# Editing an antibody against a halobacterial MaoC family dehydratase

We start with an antibody Fv that sits across several strands of its target, a MaoC family dehydratase from Halobacteria, and reaches into the neighboring loops.

Target sequence: MPRRHTLSRMVDYFEDIEVGVRRELGSYRMSDDEIKEFAEQYDPLPIHTDAELASRSRHEGVIASGFHTFAATNRIVTENFKSNLAVIAGLGIDDLRWYNPVRPEDTLTAEMEVLEKRTSESDPNRGIFRLDVTASNQDGDDVISFVDTGMVEVRETP

Starting design: VH: EVQLVQSGAEVKKPGESLKISCKGSGYKSPKQYMGWVRQMPGKGLEWMGDINLRLDFITYSEKFKVQVTISADKSISTAYLQWSSLKASDTAMYYCARNIKLSKGNLGLVIQYWGQGTLVTVSS VL: DIVMTQTPLSLSVTPGQPASISCRSSQSVLEGDTNTLLHWYLQKPGQSPQLLIYKVSNRFSGVPDRFSGSGSGTDFTLKISRVEAEDVGVYYCSQSLNGRYTFGQGTKVEIK

Here is the predicted structure of the unmutated complex.
Amino acid sequence: MPRRHTLSRMVDYFEDIEVGVRRELGSYRMSDDEIKEFAEQYDPLPIHTDAELASRSRHEGVIASGFHTFAATNRIVTENFKSNLAVIAGLGIDDLRWYNPVRPEDTLTAEMEVLEKRTSESDPNRGIFRLDVTASNQDGDDVISFVDTGMVEVRETP
Amino acid sequence: EVQLVQSGAEVKKPGESLKISCKGSGYKSPKQYMGWVRQMPGKGLEWMGDINLRLDFITYSEKFKVQVTISADKSISTAYLQWSSLKASDTAMYYCARNIKLSKGNLGLVIQYWGQGTLVTVSS
Amino acid sequence: DIVMTQTPLSLSVTPGQPASISCRSSQSVLEGDTNTLLHWYLQKPGQSPQLLIYKVSNRFSGVPDRFSGSGSGTDFTLKISRVEAEDVGVYYCSQSLNGRYTFGQGTKVEIK
């Protein structure tokens, strides 16, 4: 991963985004403690929080909340792509799907592809981009996919 | 277990249209790319472009983007390569190719599965 | 457009002897800090291409250990420690940066 610089100097803008770019972004390990802590706060089903009860479920053990899997995947995208952009805001998530469960100590690897960029019709100093994002576990099994739409600053031009 | 089966060889005349196909099986990933690679007689490999089957998102090599059309029918896991008007210079072997995540250190950016090839001959 | 240049374009090798193929990219093929997206394929006579080496030095499943890849920056090498009759064919280096693939011209390896 390129070393991060101060945002004022190394930030990319709308113009620097290239449609069709496809990249592996990086990885994140989903620890047992994090899975239970997240679920206790945001998705407190026993299959996410209680090892004994989860062991009797169809999953035969604790699995991460799907919302946690989404948040962890977004963290990878943020650290490896969005944090290098002059991002204004997130606009939406489309086609969010979960495929396989995430288990304690799984490592997620995210990939992305830039699907589209366009300038805002209402404000020419703002751009919109859309990303296809997928993540898979250490065995190559897909766990999540979604389309991420965000807003980015246009670089001021002469 | 992943298989890419291409349509059969074609003999055509200049000016005719053509659509060849590649059917994939044995892998079910949400991020599925089906690509096309040209090999002219006695020459090397040239990537033409690919399609993301989940989203119907197409990427072309600059060289080929006005020469061919890539499309798919994901209901039957099939990608297509199409010419509206063939030229003699289109005579080549055409491979479909698929990027699939590799075990450990997964990347969807390595071509690891290739179809058997479709020979297209365009002659007067 | 990243141009991949192979040398030599043809090799004749005595069975059991080593072979070495060089590949140079016109610009970096590094993704992030760690992913050098340089790969090697073999196309045996009458067959489709097959993956040999991915990301510079990783042998694909089923590829014999006599095949090895190395390199950094823009200069890469495929070595065959002892060429066997089944190794005959055309070897291609390839890059896949940003999902836009280019191939070298190919190196034809023959047994003499």

Every structure and binding outcome here is computed, not measured. Antibody residues carry HC for heavy chain or LC for light chain, and all others belong to the target. Numbering runs sequentially along each chain rather than following an antibody scheme.

The site is largely acidic. In CDR-H2, HC Arg54 forms a salt bridge with Asp132, while HC Leu55 and HC Phe57 rest against Leu115. The target's Arg22 meets HC Tyr33, HC Asp50 and HC Leu109, and the light chain lies along the strand from Val21 to Glu24. We compare each candidate with its parent, the best design so far.

## 1. HC R54K

We begin with HC R54K in CDR-H2, and predicted binding is greatly reduced. The arginine pairs with Asp132, whereas the lysine candidate cannot be placed reliably on the target. Both are positive, so arginine's reach or its broad hydrogen-bonding tip may be what matters.

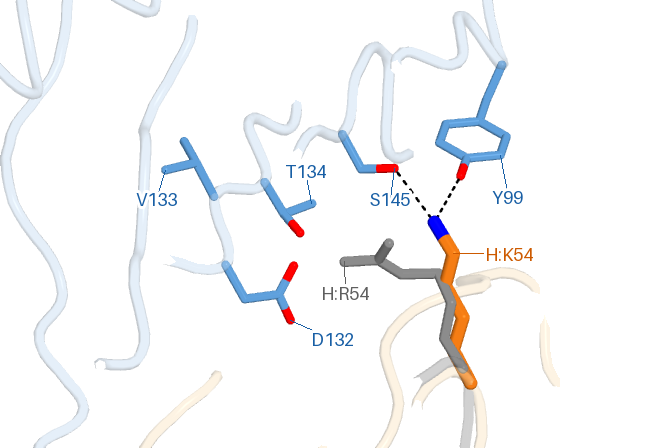
HC R54K, with the old side chain gray, the new one orange, and target residues including Tyr99, Asp132 and Thr134 blue. Here and below, any dashes link polar atoms that lie close in one sampled model; the discussion ignores those that don't recur across predictions.

## 2. HC K104S

With HC K104S in CDR-H3, predicted binding is essentially unchanged. Lysine only grazes Gln138, and serine only grazes Glu24. Neither seems to contribute much, and we keep the parent.

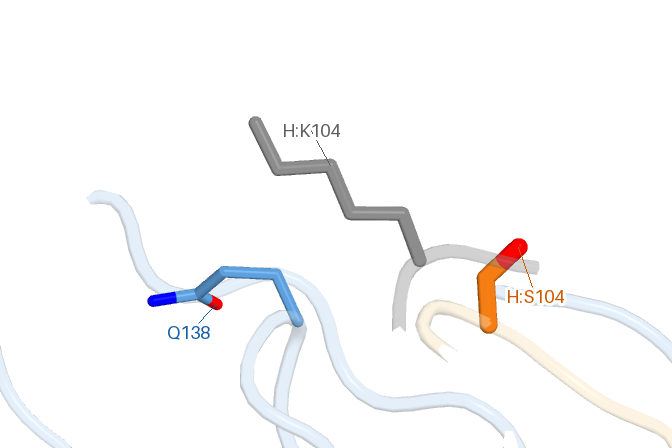
HC K104S with target Gln138.

## 3. HC N106E

HC N106E, in the same loop, performs about like the parent in silico. Asparagine brushes Glu24 and Thr109, while glutamate brushes Glu24 alone. A salt bridge appears between LC Lys55 and Glu24, but there is no net benefit, and we drop the edit.

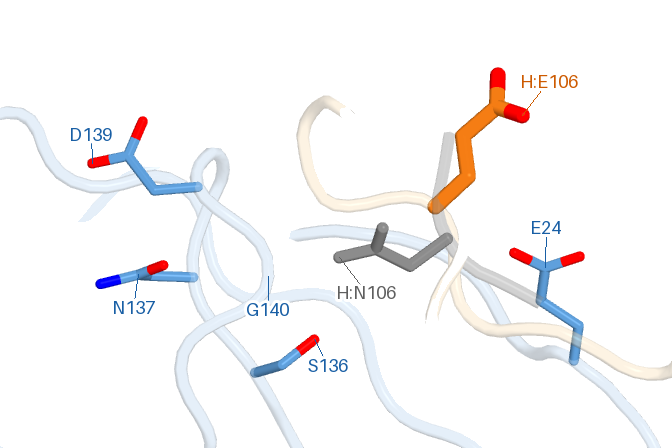
HC N106E with target residues including Glu24, Ser136 and Asp139.

## 4. LC G32R

Moving to CDR-L1, LC G32R leaves expected affinity about where it is. Glycine has no stable contact, whereas arginine forms a salt bridge with Glu24 and leans on Leu25. Perhaps the cost of ordering and desolvating that long side chain cancels the gain. The parent stays.

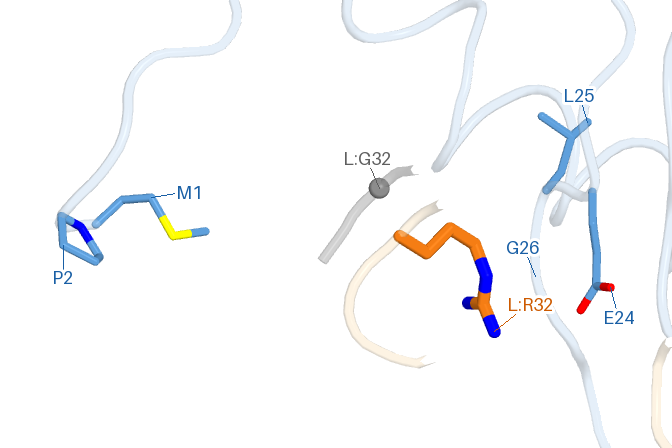
LC G32R with target residues including Glu24 and Leu25.

## 5. LC N98W

LC N98W in CDR-L3 makes no clear difference to predicted binding. Both residues touch Val21 and share a main-chain hydrogen bond with Arg22, and tryptophan adds packing against Arg9 and Arg23. The backbone pairing may matter more here than side-chain size. We retain asparagine.

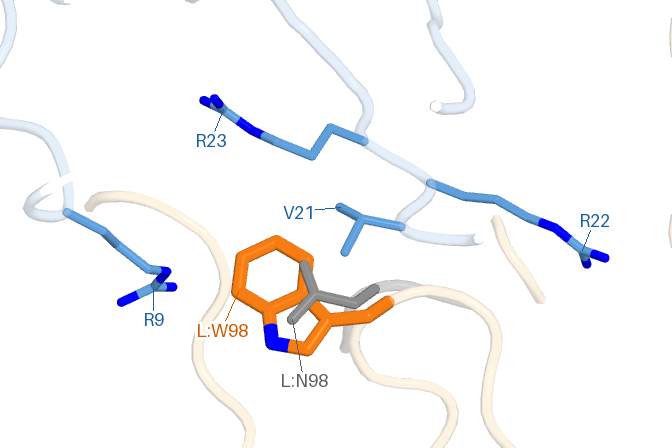
LC N98W with target Arg9, Val21, Arg22 and Arg23.

## 6. HC L109G

HC L109G in CDR-H3 is expected to reduce affinity. Leucine lies against Arg22, and with glycine no dependable binding arrangement emerges. Removing the side chain plausibly costs that packing and loosens the loop, so leucine stays.

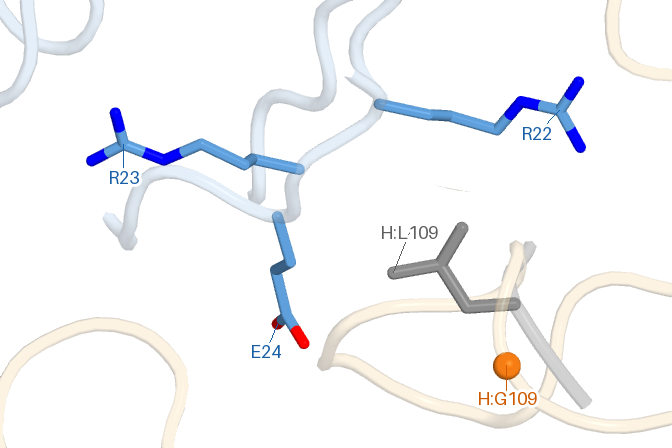
HC L109G laid onto the parent's pose, with target Arg22, Arg23 and Glu24.

## 7. LC L37Y

With LC L37Y in CDR-L1, predicted binding is improved. Leucine makes no lasting contact, but the longer tyrosine hydrogen-bonds to Glu24, and its hydroxyl is a natural partner for a carboxylate.

Nearby, LC Glu31 gives up contacts with the like-charged Glu24 and forms a salt bridge with Arg23. LC Lys55 also pairs with Glu24, although that brings no net gain in candidates 3 and 5. The new hydrogen bond and the shift of LC Glu31 therefore look like the better explanation. This candidate becomes the parent.

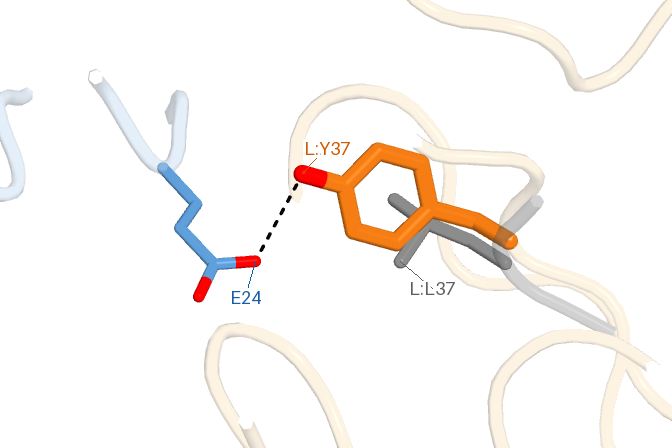
LC L37Y with target Glu24.

## 8. HC L55A

Back in CDR-H2, HC L55A leaves predicted binding roughly unchanged. Leucine touches Leu115, Asp132 and Val147. Alanine keeps only Leu115, while HC Arg54 settles against Ser145. Leucine's extra hydrophobic bulk apparently adds little, and the parent stands.

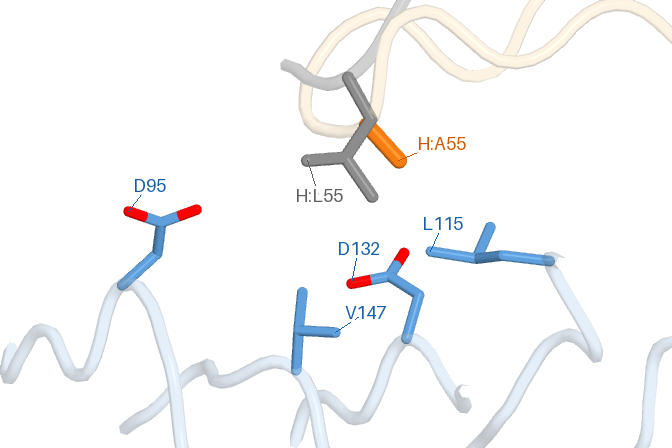
HC L55A with target Asp95, Leu115, Asp132 and Val147.

## 9. HC L109T

HC L109T underperforms by a wide margin in silico. In this parent the leucine spans Arg22, Arg23 and Glu24, while the threonine candidate's placement is uncertain. A short, polar, branched side chain probably cannot cover that strand as leucine does. We discard it.

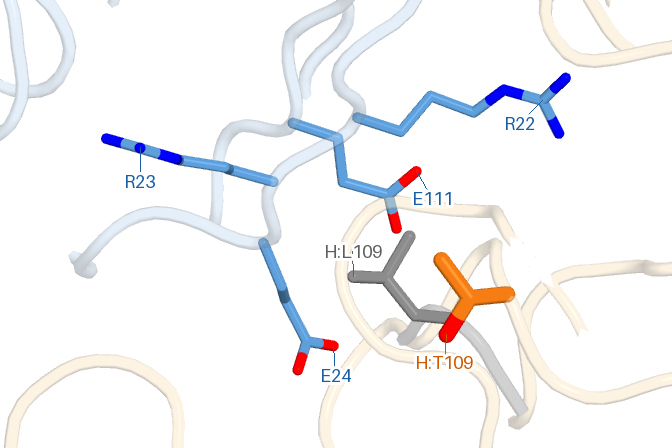
HC L109T with target Arg22, Arg23, Glu24 and Glu111.

## 10. HC L102N

HC L102N in CDR-H3 is expected to enhance affinity. Leucine merely skims Gly140, whereas asparagine makes a hydrogen bond with it. Notice that this bond joins the two backbones. The side chain's role may thus be indirect, perhaps letting the loop adopt a shape that brings the main chains together. We carry the edit forward alongside LC L37Y.

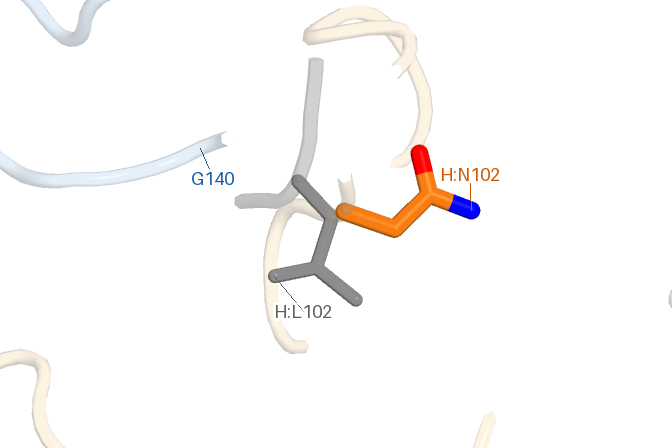
HC L102N with target Gly140.

## 11. HC G108K

For HC G108K, also in CDR-H3, predicted binding is sharply reduced. Glycine has only glancing contact with Glu24 and Glu111. Lysine forms a salt bridge with Glu111 and hydrogen-bonds to Ser136 and, through its backbone, to Glu24.

Meanwhile, HC Lys101 loses its packing against Glu111, and LC Arg100 loses its salt bridge with Glu18. These trades do not readily explain so large a drop. The loop may need glycine's small size or flexibility, and we keep it.

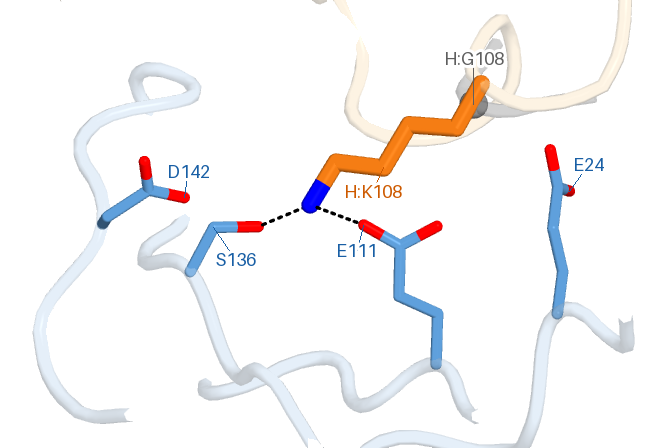
HC G108K with target Glu24, Glu111, Ser136 and Asp142.

## 12. HC L109T

HC L109T returns on the parent carrying HC L102N, and it is expected to reduce affinity greatly. Where leucine covers Arg22 through Glu24, threonine scarcely reaches Arg22. HC Lys31 also comes away from Thr134, and HC Asn52 loses a hydrogen bond to Glu113. This suggests that the leucine, which stays, helps seat the other loops too.

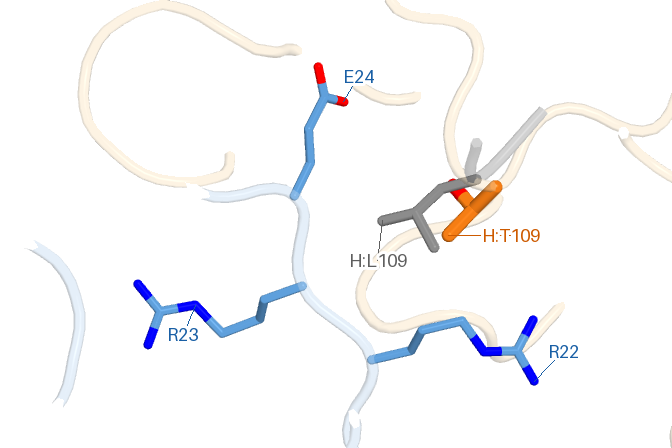
HC L109T with target Arg22, Arg23 and Glu24.

## 13. HC L55R

HC L55R in CDR-H2 outperforms the parent in silico. Leucine here rests against Leu115 and Asp132. Arginine preserves both contacts, reaches Val147, and forms salt bridges with Asp95 and Asp132. It seems well matched to this mixed patch, offering a hydrocarbon stem to the nonpolar residues and a positive tip to the acids.

The neighbors rearrange as well. HC Gln32 gains hydrogen bonds to Asp132 and Thr134, and HC Arg54 to Tyr99, while HC Ser29, HC Pro30 and HC Lys31 lose contacts. We take this as the new parent.

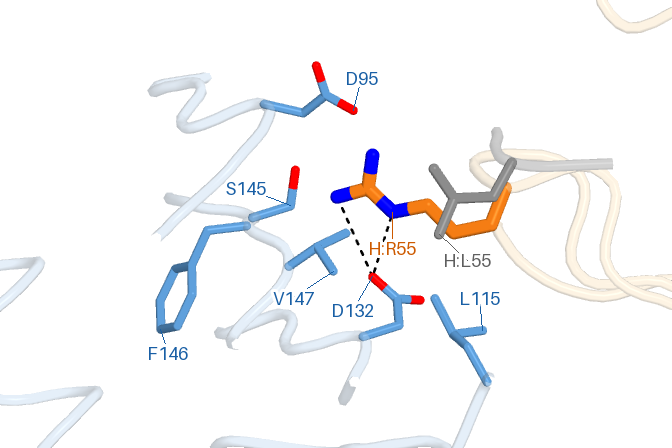
HC L55R with target residues including Asp95, Leu115, Asp132 and Val147.

## 14. HC R55I

With HC R55I, predicted binding is greatly reduced. Isoleucine still touches Leu115 and Asp132, but arginine's salt bridges and its Val147 contact disappear, as do the hydrogen bonds from HC Gln32 to Asp132 and HC Arg54 to Tyr99. New salt bridges from HC Arg54 to Asp132 and HC Lys101 to Glu111 do not compensate. Together with alanine and leucine, this points to charge and reach mattering more than hydrophobic bulk. Arginine stays.

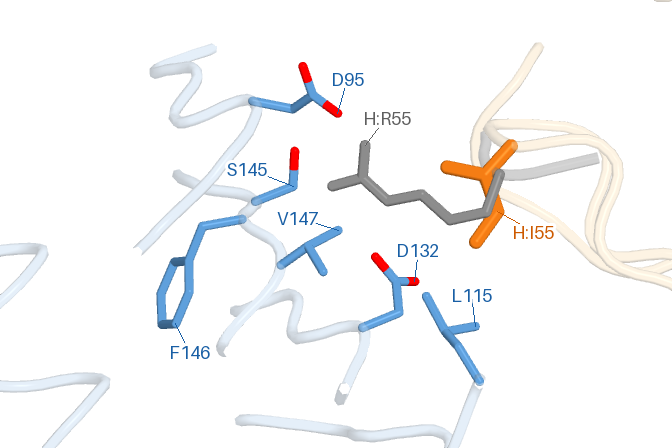
HC R55I with target residues including Asp95, Leu115, Asp132 and Val147.

## 15. HC K104S

We revisit HC K104S on the current parent, and predicted binding is about the same. Lysine has no persistent contact, and serine just brushes Gln138. HC Lys101 gains a salt bridge with Glu111 without evident benefit, so we leave the edit behind.

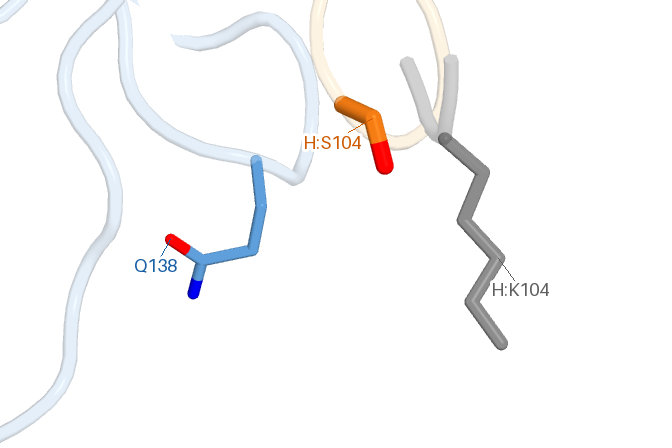
HC K104S with target Gln138.

## 16. HC N106G

HC N106G roughly matches the parent in silico. Asparagine now lies against Glu24, which glycine hardly touches, and the backbone hydrogen bond from HC Gly108 to Glu24 is lost. Those contacts appear dispensable, but with nothing gained we keep the parent.

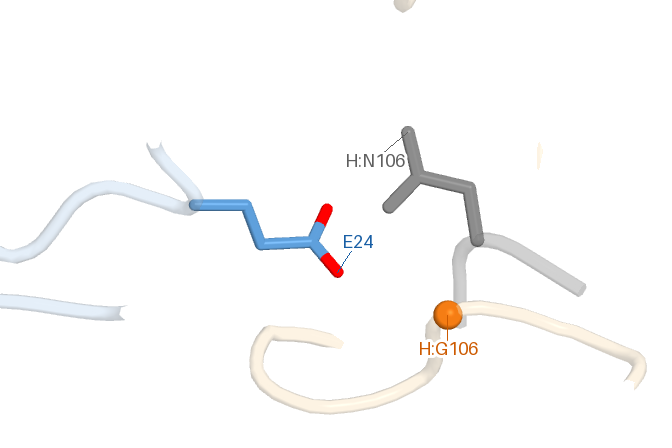
HC N106G with target Glu24.

## The resulting design

The best design is candidate 13, which combines LC L37Y, HC L102N and HC L55R. Its predicted binding is greatly improved over the start, and its interface is modeled with confidence.

Final design: VH: EVQLVQSGAEVKKPGESLKISCKGSGYKSPKQYMGWVRQMPGKGLEWMGDINLRRDFITYSEKFKVQVTISADKSISTAYLQWSSLKASDTAMYYCARNIKNSKGNLGLVIQYWGQGTLVTVSS VL: DIVMTQTPLSLSVTPGQPASISCRSSQSVLEGDTNTYLHWYLQKPGQSPQLLIYKVSNRFSGVPDRFSGSGSGTDFTLKISRVEAEDVGVYYCSQSLNGRYTFGQGTKVEIK

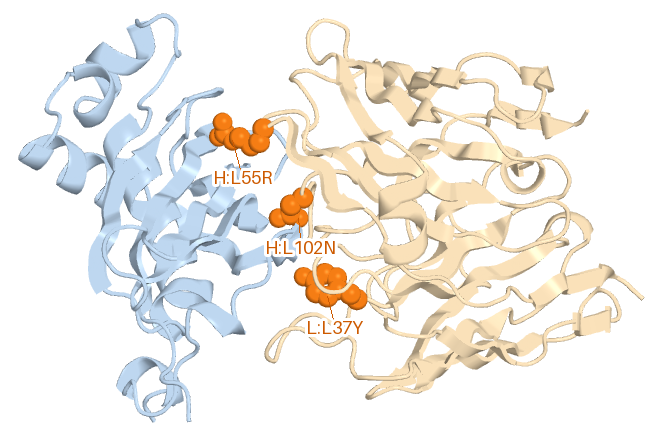
The whole final complex, with the target pale blue, the antibody pale orange, and side chains that differ from the start as orange spheres.

## What this target wants from a binder

So what do the predictions favor? First, they favor arginine at HC positions 54 and 55, facing the acidic surface. In the final model, HC Arg55 links Asp95 and Asp132, while HC Arg54 pairs with Asp142 and hydrogen-bonds to Tyr99 and Thr134.

Second, they favor a close fit along Arg22 to Glu24, with a sizable hydrophobic side chain like HC Leu109, the compact HC Gly108 beside it, and a long hydrogen-bond donor like LC Tyr37. HC Asn102 is also preferred to leucine, possibly for loop shape, though its bond to Gly140 is not among the final model's contacts. HC Tyr33, HC Asp50 and HC Phe57 sit around Arg22 and Glu113 at both start and finish, but no edit tests them.

The predictions argue against lysine at HC 54 or HC 108, isoleucine in place of HC Arg55, and glycine or threonine at HC 109. They are indifferent to the edits tried at HC 104, HC 106, LC 32 and LC 98. Even on this acidic target, they reward added positive charge only where it appears to fit the surrounding interface.